# Refining a minibinder against human glutaredoxin-2

Human mitochondrial glutaredoxin-2 is a small redox enzyme that uses glutathione in thiol–disulfide exchange. Its glutaredoxin domain was the target for a 94-residue helical minibinder. All structures and effects on binding described here were computed, not measured.

Target sequence: VNQIQETISDNCVVIFSKTSCSYCTMAKKLFHDMNVNYKVVELDLLEYGNQFQDALYKMTGERTVPRIFVNGTFIGGATDTHRLHKEGKLLPLVHQCYLKK

Starting binder sequence: PPETDEERTDRQFAVMFIVEPVGKRVLAEAGPGDTLLEIYERGLAAIEALRGELSPESLADAPVFIYDYLMNKFDADPALHNEEEMARVRARAQ

Structure prediction before any mutation:
Amino acid sequence: VNQIQETISDNCVVIFSKTSCSYCTMAKKLFHDMNVNYKVVELDLLEYGNQFQDALYKMTGERTVPRIFVNGTFIGGATDTHRLHKEGKLLPLVHQCYLKK
Amino acid sequence: PPETDEERTDRQFAVMFIVEPVGKRVLAEAGPGDTLLEIYERGLAAIEALRGELSPESLADAPVFIYDYLMNKFDADPALHNEEEMARVRARAQ
């Protein structure tokens, strides 16, 4: 939990991901195409990845990947994030990271 | 001419949006006696029924997205989670 909190505090966009999941790949592509820097934590490459998923479940309500955070706030999975993007709401959330307030 | 990376990304998100309701329906229709493999096979059959509605590239992507949608749900839901059955789905999908 502390590691998750540190990561989402230190990075504007954080994707908790598995390398084997196409939904995670699509989330990464979304931010890449927006020219937004993002931090990836690949849970399937971590020895204690299941414990990360359990902590993410407690924080977000689901163990599914991806779990995506912007400016320290959970915004959803891949389809939720894409919906925010199509509604014009995702980029403003990302830009809040740079407002220094 | 080949797709740009951006065009492929847009098409793949469209496929995800089409597959998501299919996966939700297949899970909602599942009964207590159904194996995970049976549920997955219904997902594959449901996306095959979309053949006339998708481009060949999109139809080629749909099996991967339905697999990942369902496996994500199987892993996440304690009522569905079963390592042996998930291994069978994984083997079926290769």

The site on the target included a helical stretch bearing S22, Y23 and M26, another bearing T79, H82 and K86, and loops carrying K18, C21 and E62 to V65. In the starting model, helix 1 of the binder lay across both helical stretches, while helix 3 ran from target S22 and Y23 toward the loops. Each variant was made from the running best and compared with it.

## The rim of helix 1 and the end of helix 3

The variant F17→R was predicted to bind more tightly than the starting design. On binder helix 1, the phenylalanine had touched only target H82. Arginine lay against both H82 and T79, hydrogen bonding to the histidine and to the threonine backbone. Nearby, binder D10 gained a hydrogen bond to target H82 and a salt bridge to K86, and binder F13 reached target A78. This polar patch probably suited a long side chain able to donate hydrogen bonds. The variant became the running best.

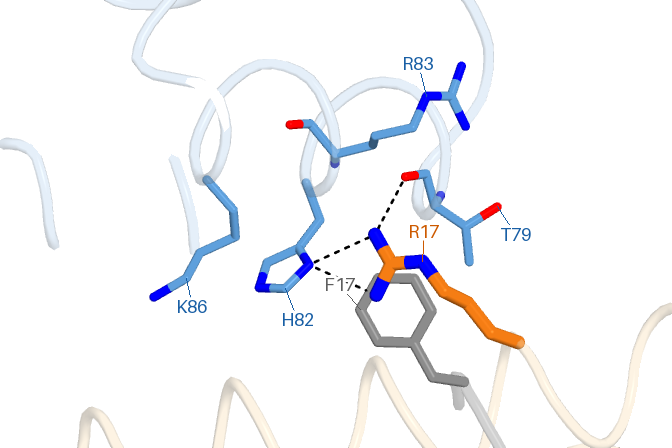
F17→R beside target T79, H82, R83 and K86, with the old side chain in gray, the new one in orange and target residues in blue. Throughout, dashed lines are the polar contacts of just the one model drawn; the text goes by what most predictions agree on, which may be fewer bonds.

On helix 3, N72→D + A76→S was predicted to be slightly advantageous. Aspartate kept the asparagine's contact with target T64 and its hydrogen bond to the backbone of target V65, and its charge added a salt bridge with target K18. Serine stayed against target R63, gave up the alanine's contact with T64, and hydrogen bonded to target K18 and Q53. Either change could have supplied the small gain, and both were carried forward.

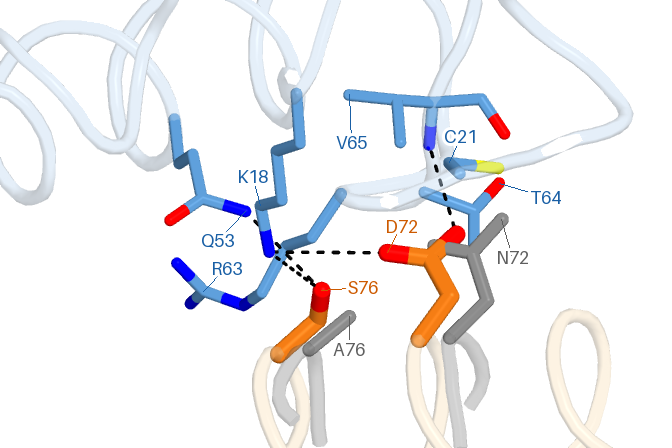
N72→D + A76→S with target K18, C21, Q53, R63, T64 and V65.

## Around target Y23 and M26

With M16→K, the design was predicted to bind far more weakly. The methionine on helix 1 had nestled among target Y23, M26 and T79, whereas lysine reached only Y23 and M26. Binder R17 also lost its hydrogen bonds to target T79 and H82, as did binder E20 its bond to T79. Although similar to methionine in length, lysine ends in a charge, which was probably costly in these largely nonpolar surroundings. Methionine was retained.

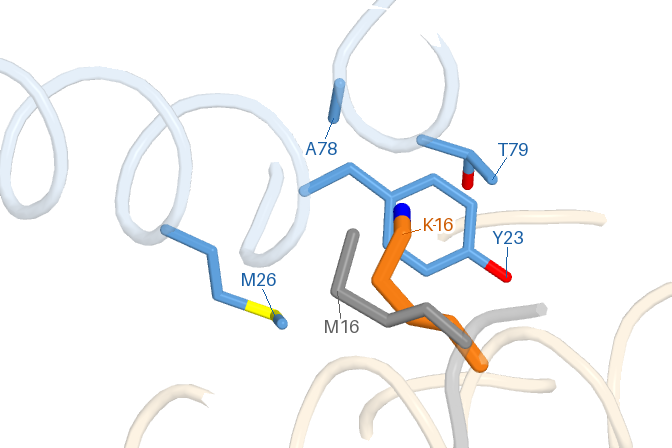
M16→K among target Y23, M26, A78 and T79.

Y69→F, on helix 3, was predicted to be advantageous. Both rings rested against target Y23, and the only new contact was a hydrogen bond between that tyrosine and the backbone of binder M16. The hydroxyl of binder Y69 had made no hydrogen bond to the target, so removing it may have spared the cost of drawing a polar group out of water. F69 joined the running best.

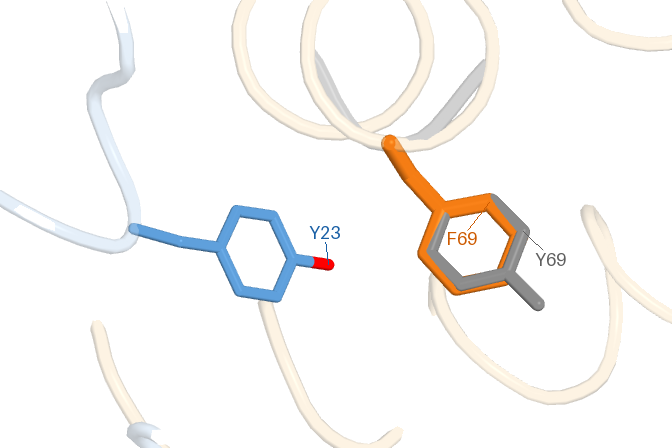
Y69→F next to target Y23.

The helix 3 variant F65→L + D72→N was predicted to bind much more weakly and was discarded. Binder F65 had spanned target S22, Y23 and M26, but the smaller leucine touched only Y23. Asparagine preserved the contacts with target T64 and V65 while losing the salt bridge to K18, and binder D10 parted from target K86. Because introducing D72 had earlier accompanied only a slight gain, the missing ring seemed the likelier main cause, although neither change was tested alone.

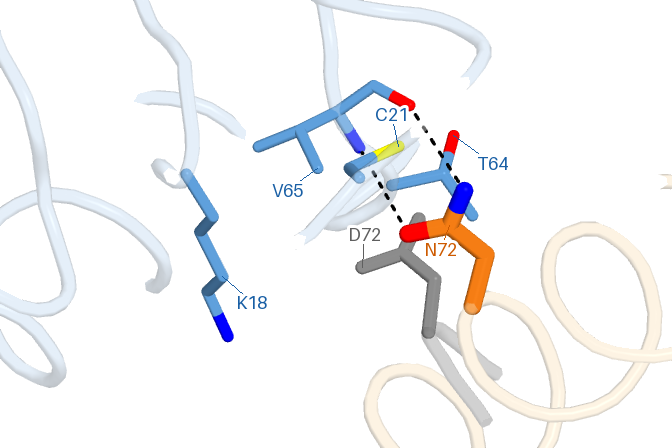
The D72→N change of this pair, with target K18, C21, T64 and V65.

## The binder's loop and flanks

N82→D, in a binder loop, was predicted to be damaging and was not kept. Neither residue made a lasting contact with the target. Elsewhere, binder F13 drew away from target L30, binder F65 left target M26, and the backbone of binder M16 lost its hydrogen bond to target Y23. The contacts did not reveal how a loop change might cause these shifts.

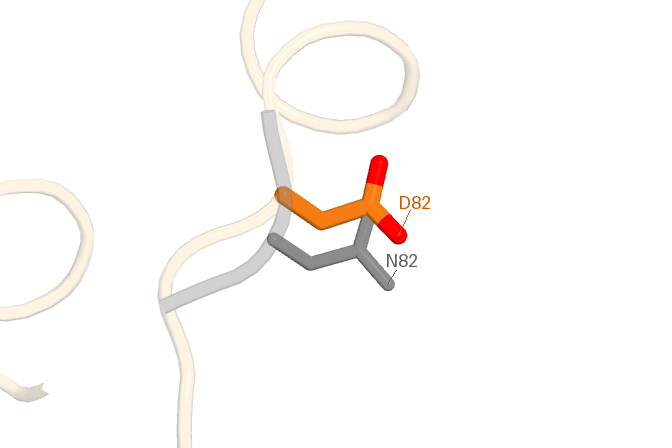
N82→D, with no target residue near enough to be drawn.

A28→G + K73→R gave a design predicted to bind slightly more tightly, and both changes entered the running best. Position 28 on helix 1 had no steady partner on the target before or after, and arginine on helix 3 leaned on target T64 just as lysine had. The contacts therefore left this small gain unexplained.

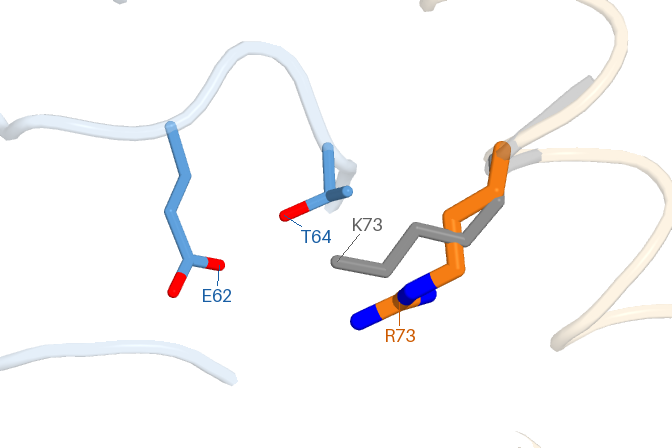
The K73→R change of this pair, with target E62 and T64.

## Along the binding faces of helices 1 and 3

The combination M16→Y + D68→Q was predicted to be severely damaging. Tyrosine on helix 1 still touched target Y23 and T79 but no longer M26. On helix 3, aspartate had sat against target C21 and S22, hydrogen bonding to both the backbone and side chain of the serine, whereas glutamine kept only the side-chain bond. New salt bridges from binder K24 and R73 to target E62 did not compensate.

A rigid ring may have fitted less well than flexible methionine, and a short carboxylate may have better suited the backbone at the start of the target helix. The two effects could not be separated, and neither change was kept.

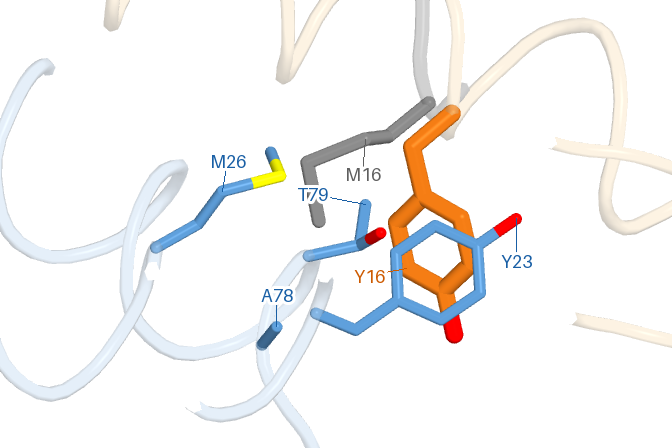
The M16→Y change of this pair, with target Y23, M26, A78 and T79.

The variant D75→E was predicted to bind slightly more weakly. Either acid at this helix 3 position formed a salt bridge with target K18, but with glutamate present, binder D72 lost its own bridge to that lysine. Contacts of binder R17 with target T79 and binder D68 with target C21 also loosened. The longer side chain may have upset the sharing of K18, and aspartate stayed.

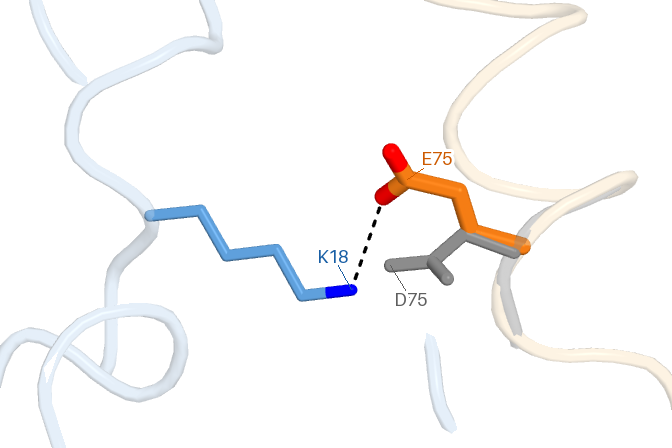
D75→E beside target K18.

For Q12→Y, on helix 1, the prediction was much weaker binding. Glutamine had touched only target M26. Tyrosine kept that contact, lay against target Y23, and hydrogen bonded to target S22 and the Y23 backbone. However, binder M16 lost its hold on target M26 and T79, and binder R17 no longer rested against T79. The bulky ring apparently made its contacts at the expense of more valuable ones nearby, so a residue's own contacts were a poor guide to the whole interface. The change was dropped.

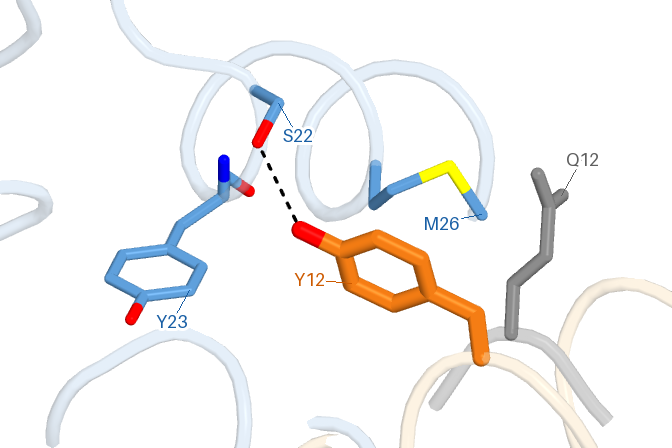
Q12→Y with target S22, Y23 and M26.

E20→F was predicted to be strongly damaging and was set aside. Both side chains reached from helix 1 to target Y23 and T79, but only glutamate could hydrogen bond to the threonine. Helix 3 suffered too, as binder F65 left target S22, binder D68 left target C21, and binder D72 lost its salt bridge to target K18. Added hydrophobic bulk seemed a poor substitute for a hydrogen bond acceptor here.

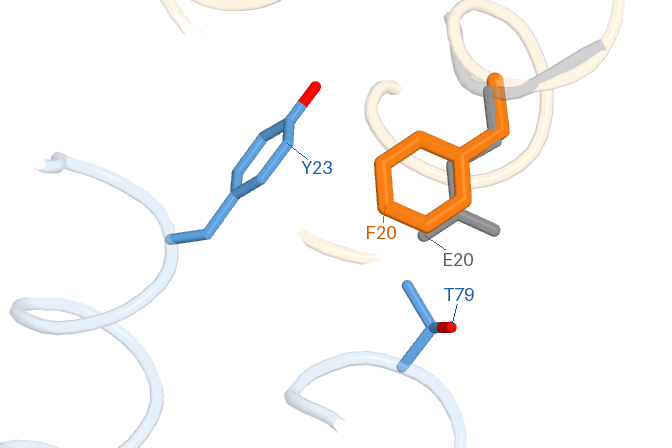
E20→F against target Y23 and T79.

Reversing a charge on helix 1 with R17→E gave a variant predicted to bind more weakly. Glutamate still touched target T79 but lacked the arginine's hydrogen bonds to the T79 backbone and H82. An acid might have looked attractive so close to target R83, yet a carboxylate cannot donate a hydrogen bond to a backbone carbonyl. Arginine's advantage over both phenylalanine and glutamate suggested that reach and donor groups mattered most, and it remained in place.

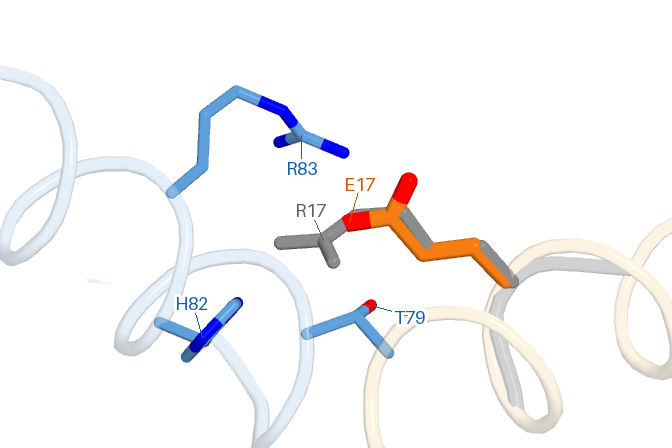
R17→E near target T79, H82 and R83.

## The supporting scaffold and the edge near target R63

E48→D, on helix 2, was predicted to be slightly advantageous and was carried forward. Neither acid engaged the target steadily. Binder R17 regained close contact with target H82, but nothing showed how shortening a side chain outside the interface would bring that about.

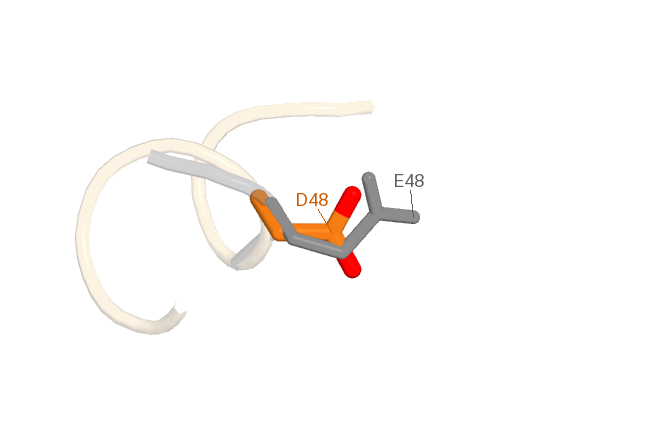
E48→D, with no target residue within drawing distance.

P63→Y was predicted to be tolerated, leaving binding about the same. This helix 3 position had no persistent target contact with either residue. Contacts shifted in both directions elsewhere: binder T9 reached target M26, for example, while binder F13 left target L30. With no clear gain, the running best kept its proline.

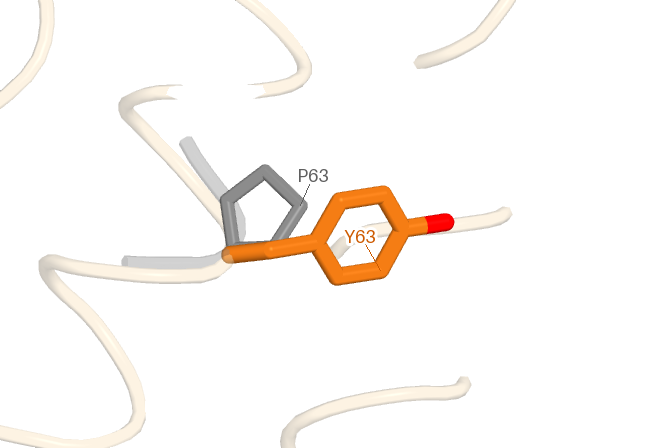
P63→Y, with no target residue close enough to appear.

The variant S76→Y + P78→E was predicted to bind far more weakly. In the running best, the serine on helix 3 touched only target R63. Tyrosine spread over target Q53, D54 and R63 and hydrogen bonded to D54 and R63. In the adjoining binder loop, proline had grazed R63, and glutamate found no stable partner. Meanwhile, binder F13, R17 and F69 lost close contact with target T79, H82 and Y23, respectively. A large ring at the edge may have tilted the binder, or removing proline may have loosened the loop. Neither change was adopted.

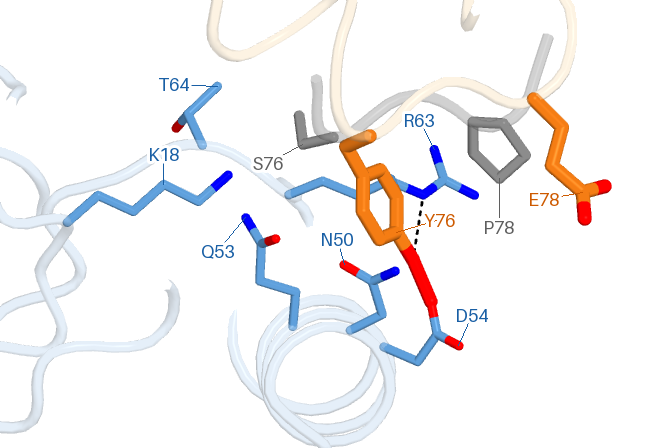
S76→Y + P78→E with target K18, N50, Q53, D54, R63 and T64.

## The interface as a whole

The best design overall carried F17→R + A28→G + E48→D + Y69→F + N72→D + K73→R + A76→S. It was predicted to bind far more tightly than the starting design, and its interface was modelled with confidence.

Final binder sequence: PPETDEERTDRQFAVMRIVEPVGKRVLGEAGPGDTLLEIYERGLAAIDALRGELSPESLADAPVFIYDFLMDRFDSDPALHNEEEMARVRARAQ

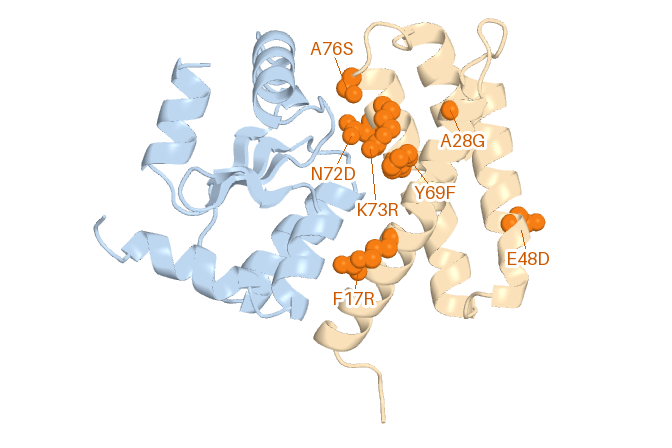
The final complex, with the target in pale blue, the binder in pale orange and side chains that differ from the start as orange spheres.

The predictions favored a nonpolar center over target Y23 and M26, formed by flexible methionine at binder position 16 and phenylalanines at 13, 65 and 69. The evidence was most direct for M16 and F69, since F65 was changed only in a pair and F13 was never varied.

Around this center, they favored polar binder side chains with specific partners. These were a long hydrogen bond donor at 17 for target T79 and H82, an acceptor at 20 for target T79, aspartate at 68 for target S22, and aspartates at 72 and 75 for target K18. Support for the choices at 68 and 72 came only from paired changes.

The predictions disfavored a positive charge at binder position 16, an acid at 17, and aromatic rings at 12 and 20, and possibly also at 16 and 76. Larger side chains that gained contacts of their own while displacing established ones went with much weaker predicted binding.